The starting design is a 126-residue nanobody (VHH) that the modelling cannot place on its target with any confidence, so it begins without a defined interface. The target is a DUF6894 domain-containing protein from Aureimonas, and the sequence used may be just one domain of it.

Target sequence: MRYYFNQIKGDGVVLDHEGSEHPDLAAALTEAVDAAREIMAVAVRSGWDISHEAFEVLDETHQVLARVPFSTVLSQREPSTKL

Starting nanobody: QVQLVESGGGPVEAGGSLRLSCAASGRDFSSYDMAWFRQAPGKEREFLSVLFYDGTASSIADSVKGRFTMSRDPAKITVYLQMNGLKPEDTAVYYCAAQSADSILVFGNPENYDDWGQGTQVTVSS

Co-folded model of the target and the binder:
């Protein structure tokens, strides 16, 4: 099944026109998390914090199935305070 | 955690309309995604509709598309489900659900919602 990962950035959206094939939504979500981590890694190297961004995962009919906030894709230690 | 209370259910004739309400209490509701589910006797809970906390996206199940509409009041403390063209197969307990927008949410999966109302019964007679 083909899924689309639209990136929700502040005042803008980066549309995924091509999409990608995954066996189910769980596999698509795993890829969305991995892709978010990759994008965040690039942003950190450039000095940007994009944790406020998210992916929306859509099906072939362009129905939104899930939302993956970038803030959820990194582990956090409890009860630590962010630096 | 939010407290959710559904209202507006009851008996209705086939072809009729009802508007369900879900009131939140004690919380800043503006940071929660809201959804409607229903459960007929002997069946699993069925996803009906979801509305994002910021209004940027929504989804509605194919089984009710064109008949049911979800909305949120301007203060974002009450959500509605307008149900038109009701059929006997719409008979169910209707639930409001909520999940914080800072969590991963699979919209059609009831396990992704932490907060639930007690439900309101809708009974559609033929």

All structures and binding effects here come from computation rather than measurement. Numbering is sequential along each chain and follows no antibody scheme. Residues belong to the nanobody unless marked as the target's. Each candidate is built on the incumbent, the best design so far, and compared with it.

## Candidate 1

D54N+A57D alters two CDR2 residues, neither with known contacts in the unplaced starting design. Predicted binding is essentially unchanged, and the start remains the incumbent. N54 finds no steady partner, while D57 lies against the target's E56, where two negative charges are unlikely to help each other.

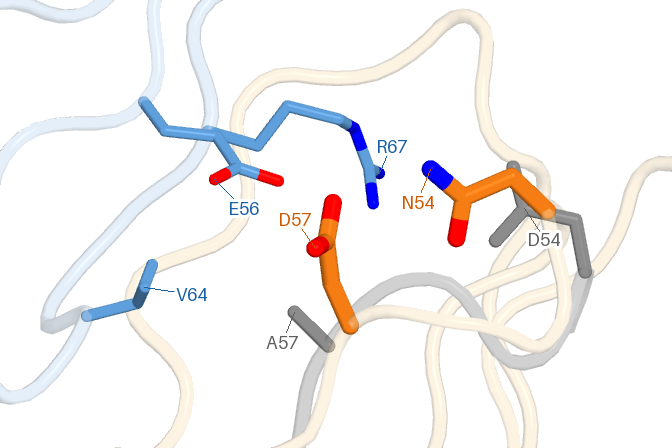
D54N+A57D near the target's E56, V64 and R67, with old side chains in gray, new ones in orange and target residues in blue. Only one of the repeated predictions is pictured each time, with dashes for its possible hydrogen bonds; the text goes by what most predictions agree on, which may be fewer bonds.

## Candidate 2

S59Y+L105M changes one residue in CDR2 and one in CDR3, again with no established contacts. The pair is predicted to leave binding about where it was and is not kept. The nanobody's placement stays uncertain, so little can be learned about either side chain.

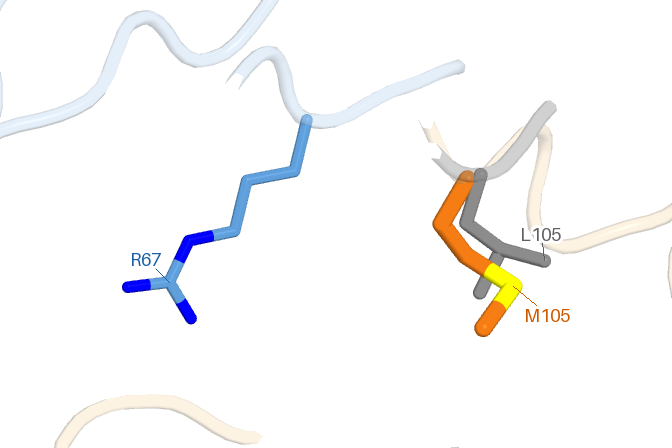
L105M with the target's R67.

## Candidate 3

F52M+S58G replaces an aromatic ring and a small polar side chain in CDR2, both so far without defined partners. This is predicted to boost binding greatly, and the candidate becomes the incumbent.

The nanobody now settles along a target strand. M52 brushes the target's E56 and R67, and G58 grazes its V64. Such light contacts hardly explain the gain. A flexible methionine and a glycine may let CDR2 fit closer, but their contributions cannot be separated.

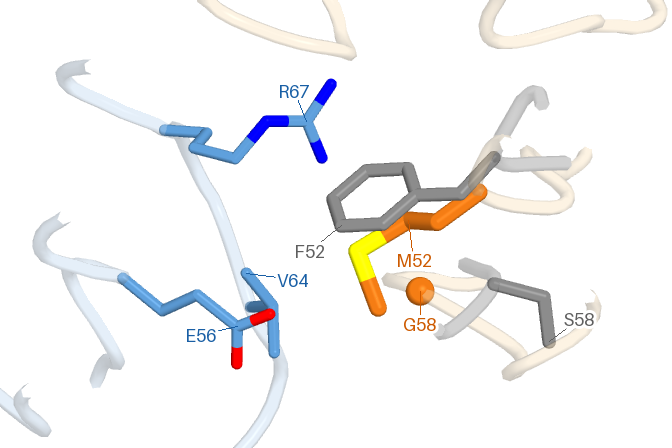
F52M+S58G beside the target's E56, V64 and R67.

## Candidate 4

S103G+L105G removes two CDR3 side chains. S103 lightly touches the target's R67, P69 and T72, and L105 forms a backbone-to-backbone hydrogen bond with its R67. Together they are predicted to boost binding, and both carry forward.

The glycines keep the same contacts, although I104 loses its packing against the target's T72. The bond at 105 needs no side chain, and glycine's conformational freedom may help the loop lie along the strand.

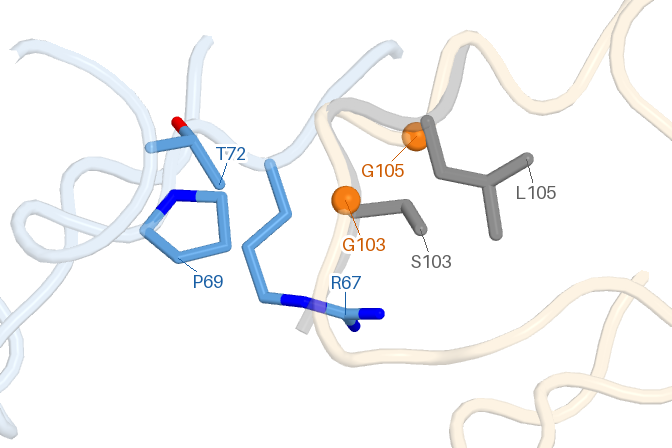
S103G+L105G with the target's R67, P69 and T72.

## Candidate 5

Y53R+I104E puts charges where CDR2's Y53 rests against the target's R67 and CDR3's I104 against its V68. The change is predicted to diminish binding sharply, so the incumbent stands.

R53 brings a positive charge close to the target's R67. E104 leaves the target's V68 for its P69 and T72, hydrogen bonding to the latter, and V106 gains contact with the target's L25. These gains probably cannot offset charge repulsion, the lost hydrophobic contact, or both.

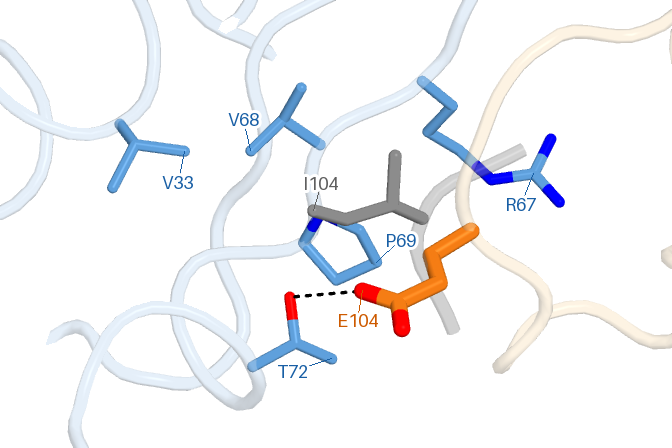
I104E among the target's V33, R67, V68, P69 and T72.

## Candidate 6

A101G+F107L trims two CDR3 residues. A101 skims the target's R67 and P69, while F107 lies across its V64, L65, A66 and R67 and pairs backbones with L65. Binding is predicted to diminish greatly, and the pair is dropped.

The nanobody no longer has a reliable placement. Leucine may be unable to replace the broad phenyl ring, though a loop loosened by G101 could also be responsible.

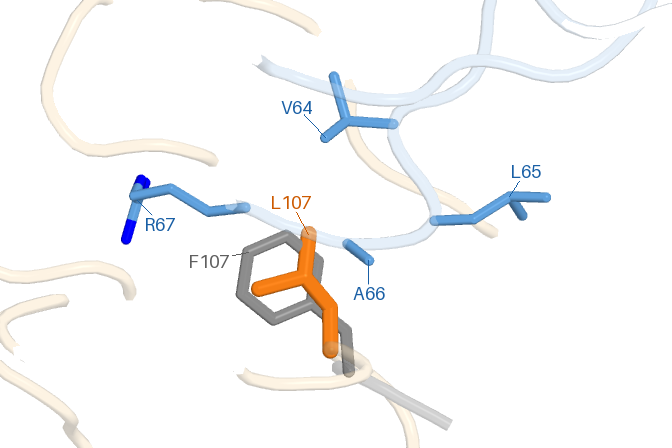
F107L over the target's V64, L65, A66 and R67.

## Candidate 7

G58S+G105L restores two starting residues. G58 sits lightly by the target's Q63 and V64, and G105 makes the backbone bond to its R67. The reversions are predicted to diminish binding considerably, and the glycines stay.

L105 keeps that bond, but S58 has no steady contact and S59 loses its backbone pairing with the target's V64. A side chain at either site may shift the loops against the strand.

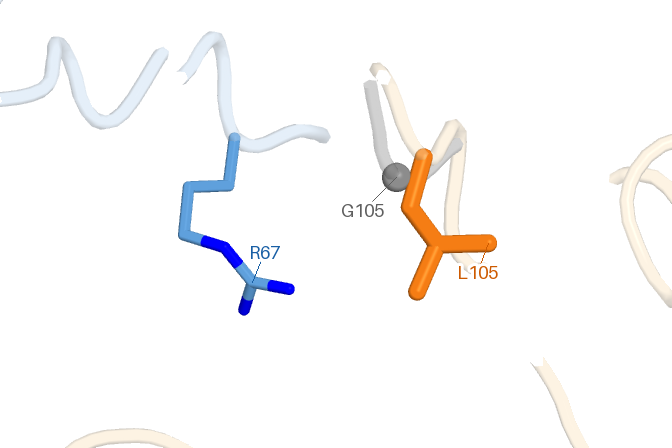
G105L next to the target's R67.

## Candidate 8

G58S+G105F places serine at the glycine near the target's Q63 and V64, and an aromatic ring at the one bonded to its R67. The models predict that this diminishes binding steeply, and it is set aside.

F105 retains the bond, but CDR2 rearranges. S58 takes over from S59 in pairing with the target's V64, and A57 leans on that valine. T56 hydrogen bonds to the target's E56, while D54 comes unfavorably near the same acid. The new contacts seem to mark a poorer alignment.

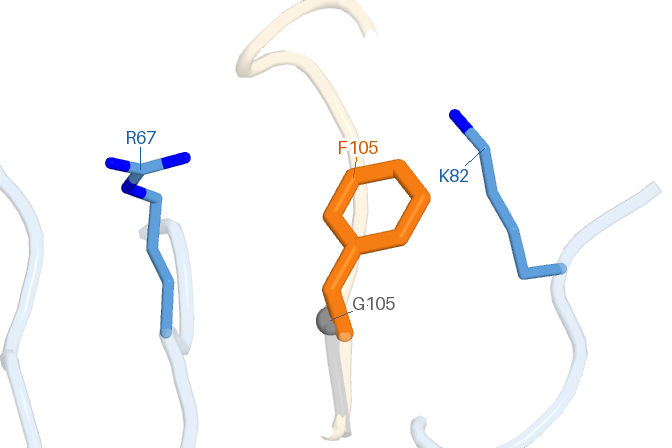
G105F with the target's R67 and K82.

## Candidate 9

G58M+G105E gives longer side chains to the same glycines, by the target's Q63 and V64 and its R67 respectively. Predicted binding diminishes, leaving the incumbent in place.

M58 makes no lasting contact. E105 keeps the backbone bond and lies against the target's R67, but that arginine loses its salt bridge with CDR1's D33 and its packing with Y53. S59 also leaves the target's Q63. The added acid may disrupt the arginine's existing partnerships.

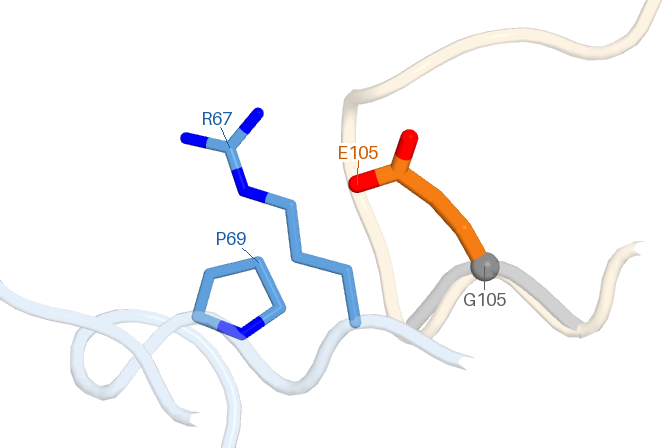
G105E beside the target's R67 and P69.

## Candidate 10

G105L+N112S changes the glycine bonded to the target's R67 and a CDR3 asparagine with no regular target contact. This candidate is predicted to diminish binding markedly and is discarded.

L105 holds the bond, S112 stays uninvolved, and M52 gains contact with the target's R67. However, S59 loses its hold on the target's Q63 and V64, and framework residue I60 loses its backbone hydrogen bond to that Q63. With G58 untouched, suspicion falls on bulk at 105, which may tilt CDR2 away.

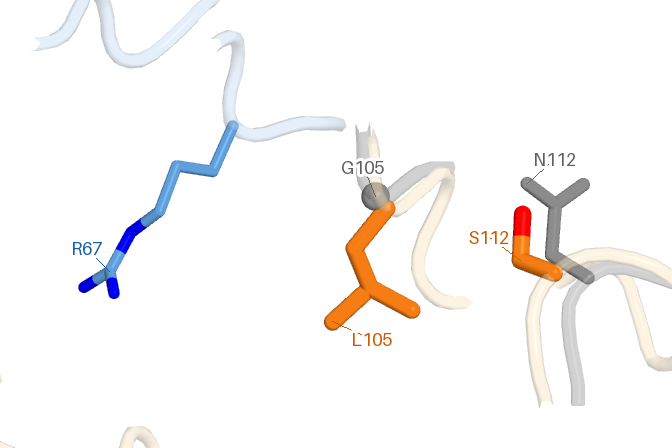
G105L+N112S, with the target's R67.

## Candidate 11

Y53H+T56S shrinks two CDR2 residues: Y53, which rests on the target's R67, and T56, which has no steady partner. The pair is predicted to boost binding and gives a new incumbent.

H53 only grazes the arginine, and S56 remains free. The contacts do not explain the gain, though a smaller ring might ease crowding around the target's R67.

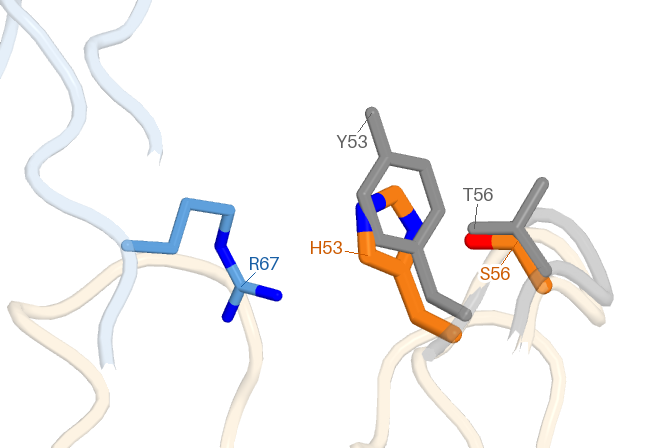
Y53H+T56S near the target's R67.

## Candidate 12

D102S+N112S introduces two CDR3 serines. D102 is in faint contact with the target's P69, S71 and T72, and N112 has no consistent contact. A boost in binding is predicted, and both are adopted.

The contacts stay as they were. Removing a charge beside an uncharged patch may lower the cost of shedding water, but neither substitution is isolated. Since N112S is tolerated here, G105L looks the likelier cause of candidate 10's decline.

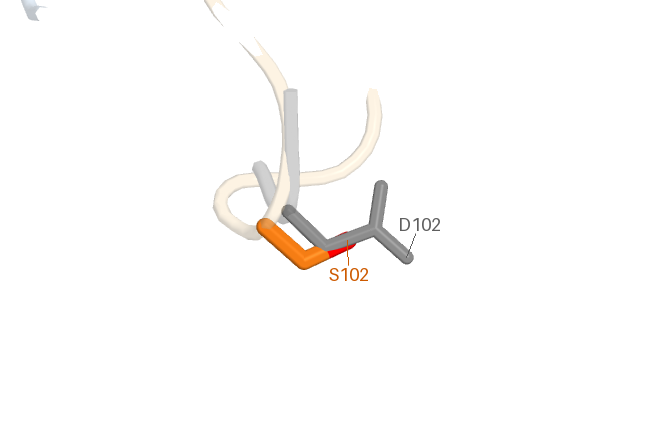
D102S, with no target residue near enough to be drawn.

## Candidate 13

D33Y+S102V replaces the aspartate that salt-bridges the target's R67 and the serine skirting its P69, S71 and T72. These are predicted to diminish binding severely and are not retained.

Y33 hydrogen bonds to the arginine and lies against it, as H53 now also does, while V102 only brushes the target's P69 and T72. Packing is lost between M52 and the target's V64, F107 and its R67, and I104 and its T72, a contact the incumbent had regained. A bulky neutral ring is probably a poor replacement for the charge pair, and valine may add to the disturbance.

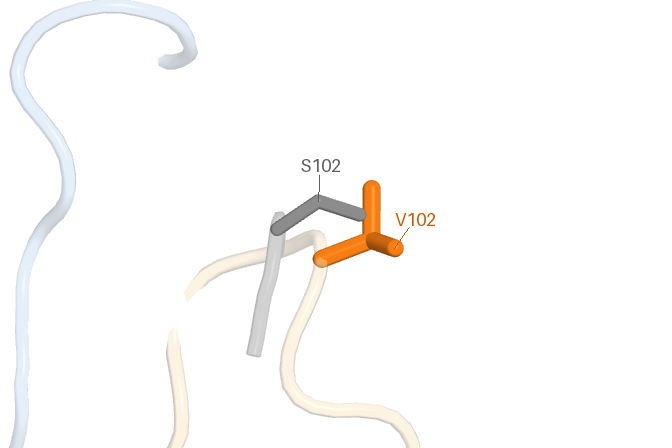
S102V, with no target residue within drawing range.

## Candidate 14

D33Y+S59Y changes the salt-bridging aspartate along with S59, which contacts the target's Q63 and hydrogen bonds to the backbone of its V64. The two tyrosines are predicted to diminish binding, so the incumbent holds.

Y33 again meets the target's R67 through packing and a hydrogen bond. Y59 reaches the target's Q63 and L65 but gives up the bond to V64, and I104 slips off its T72. Extra aromatic surface apparently fails to repay the lost polar interactions.

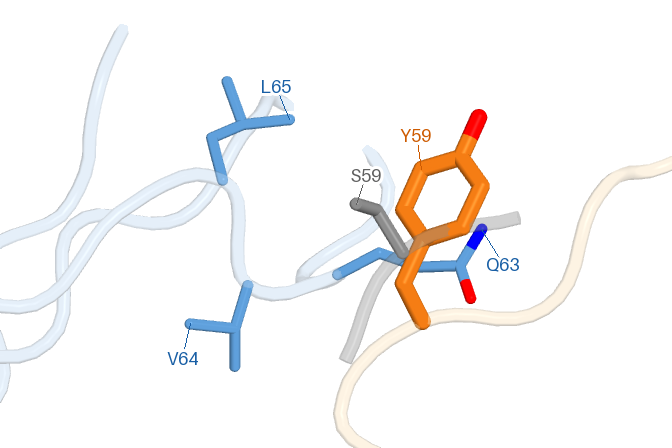
S59Y alongside the target's Q63, V64 and L65.

## Candidate 15

I104F+F107H alters two hydrophobic CDR3 residues: I104 rests on the target's V68 and T72, and F107 spans its V64 through R67. The substitutions are predicted to diminish binding by a wide margin, and neither is kept.

F104 preserves the isoleucine's contacts. H107 keeps the backbone pairing with the target's L65 and adds a hydrogen bond to the backbone of its V64, but no longer covers its A66 or R67. The smaller, more polar ring is the likelier cause, although F104 could also fit poorly.

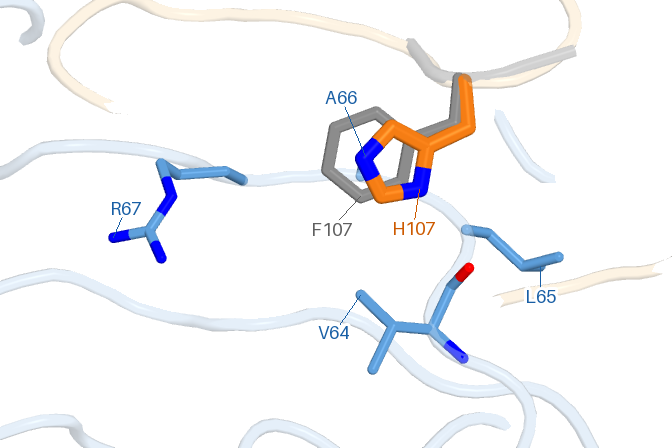
F107H against the target's V64, L65, A66 and R67.

## Candidate 16

G58A+G105K adds a methyl group near the target's Q63 and V64, and a lysine at the backbone bond to its R67. Predicted binding diminishes greatly, and the incumbent is unchanged.

A58 grazes the target's V64 and K105 keeps the bond, but M52 and I104 lose their packing with the target's V64 and T72 respectively. As with the other replacements at these glycines, contacts are lost elsewhere, suggesting limited room or a need for glycine's flexibility.

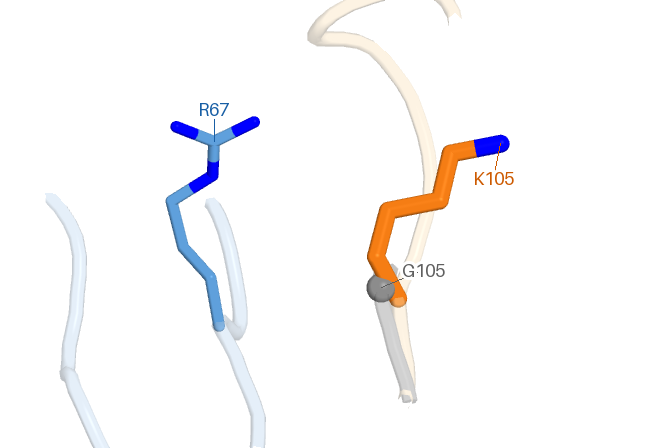
G105K next to the target's R67.

## Candidate 17

D33Q+G58P neutralizes the salt-bridge partner of the target's R67 and stiffens the glycine by its Q63 and V64. This pairing is predicted to diminish binding and is not taken forward.

Q33 scarcely reaches the arginine. P58 rests on the target's V64, while M52 leaves that valine to join H53 against its R67, and S59 gains a hydrogen bond to its Q63. The missing salt bridge plausibly outweighs these additions, though proline may contribute.

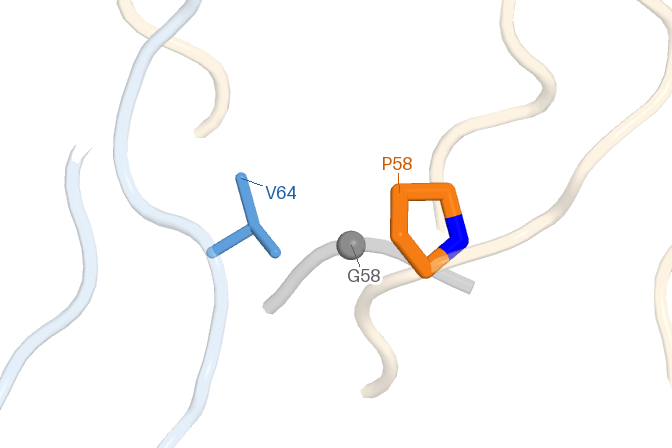
G58P beside the target's V64.

## The resulting design

The best design overall is candidate 12, which carries F52M+Y53H+T56S+S58G+D102S+S103G+L105G+N112S. It is predicted to bind far better than the start, with a confidently modelled interface.

Final sequence: QVQLVESGGGPVEAGGSLRLSCAASGRDFSSYDMAWFRQAPGKEREFLSVLMHDGSAGSIADSVKGRFTMSRDPAKITVYLQMNGLKPEDTAVYYCAAQSASGIGVFGNPESYDDWGQGTQVTVSS

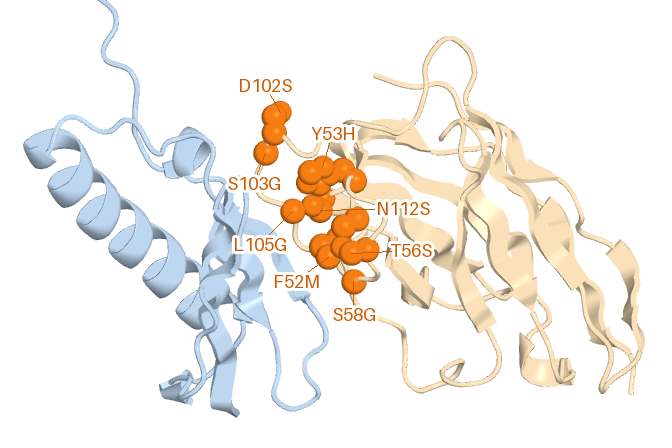
The whole final complex, with the target in pale blue, the nanobody in pale orange and side chains that differ from the start as orange spheres.

## What the target wants

The predictions favor a binder that lies closely along the target from Q63 to T72, with much of the hydrogen bonding involving backbone. I60 bonds to the target's Q63, S59 to its V64, F107 to its L65, and A101 and G105 to its R67.

The favored side chains are an aspartate at 33 to pair with the target's R67, a phenylalanine at 107 to cover its V64 through R67, and hydrophobic residues at 52 and 104, where methionine meets its V64 and isoleucine its V68 and T72. Around these, the predictions prefer glycine at 58 and 105 and small neutral residues at 59, 102 and 103.

They argue against adding side chains at 58 and 105, neutralizing 33, shrinking the ring at 107, and placing charge at 104 or a positive residue near the target's R67. Substitutions were always made in pairs, so each single-position preference is an inference. Across the series, new contacts often come with weaker predicted binding when they displace existing ones.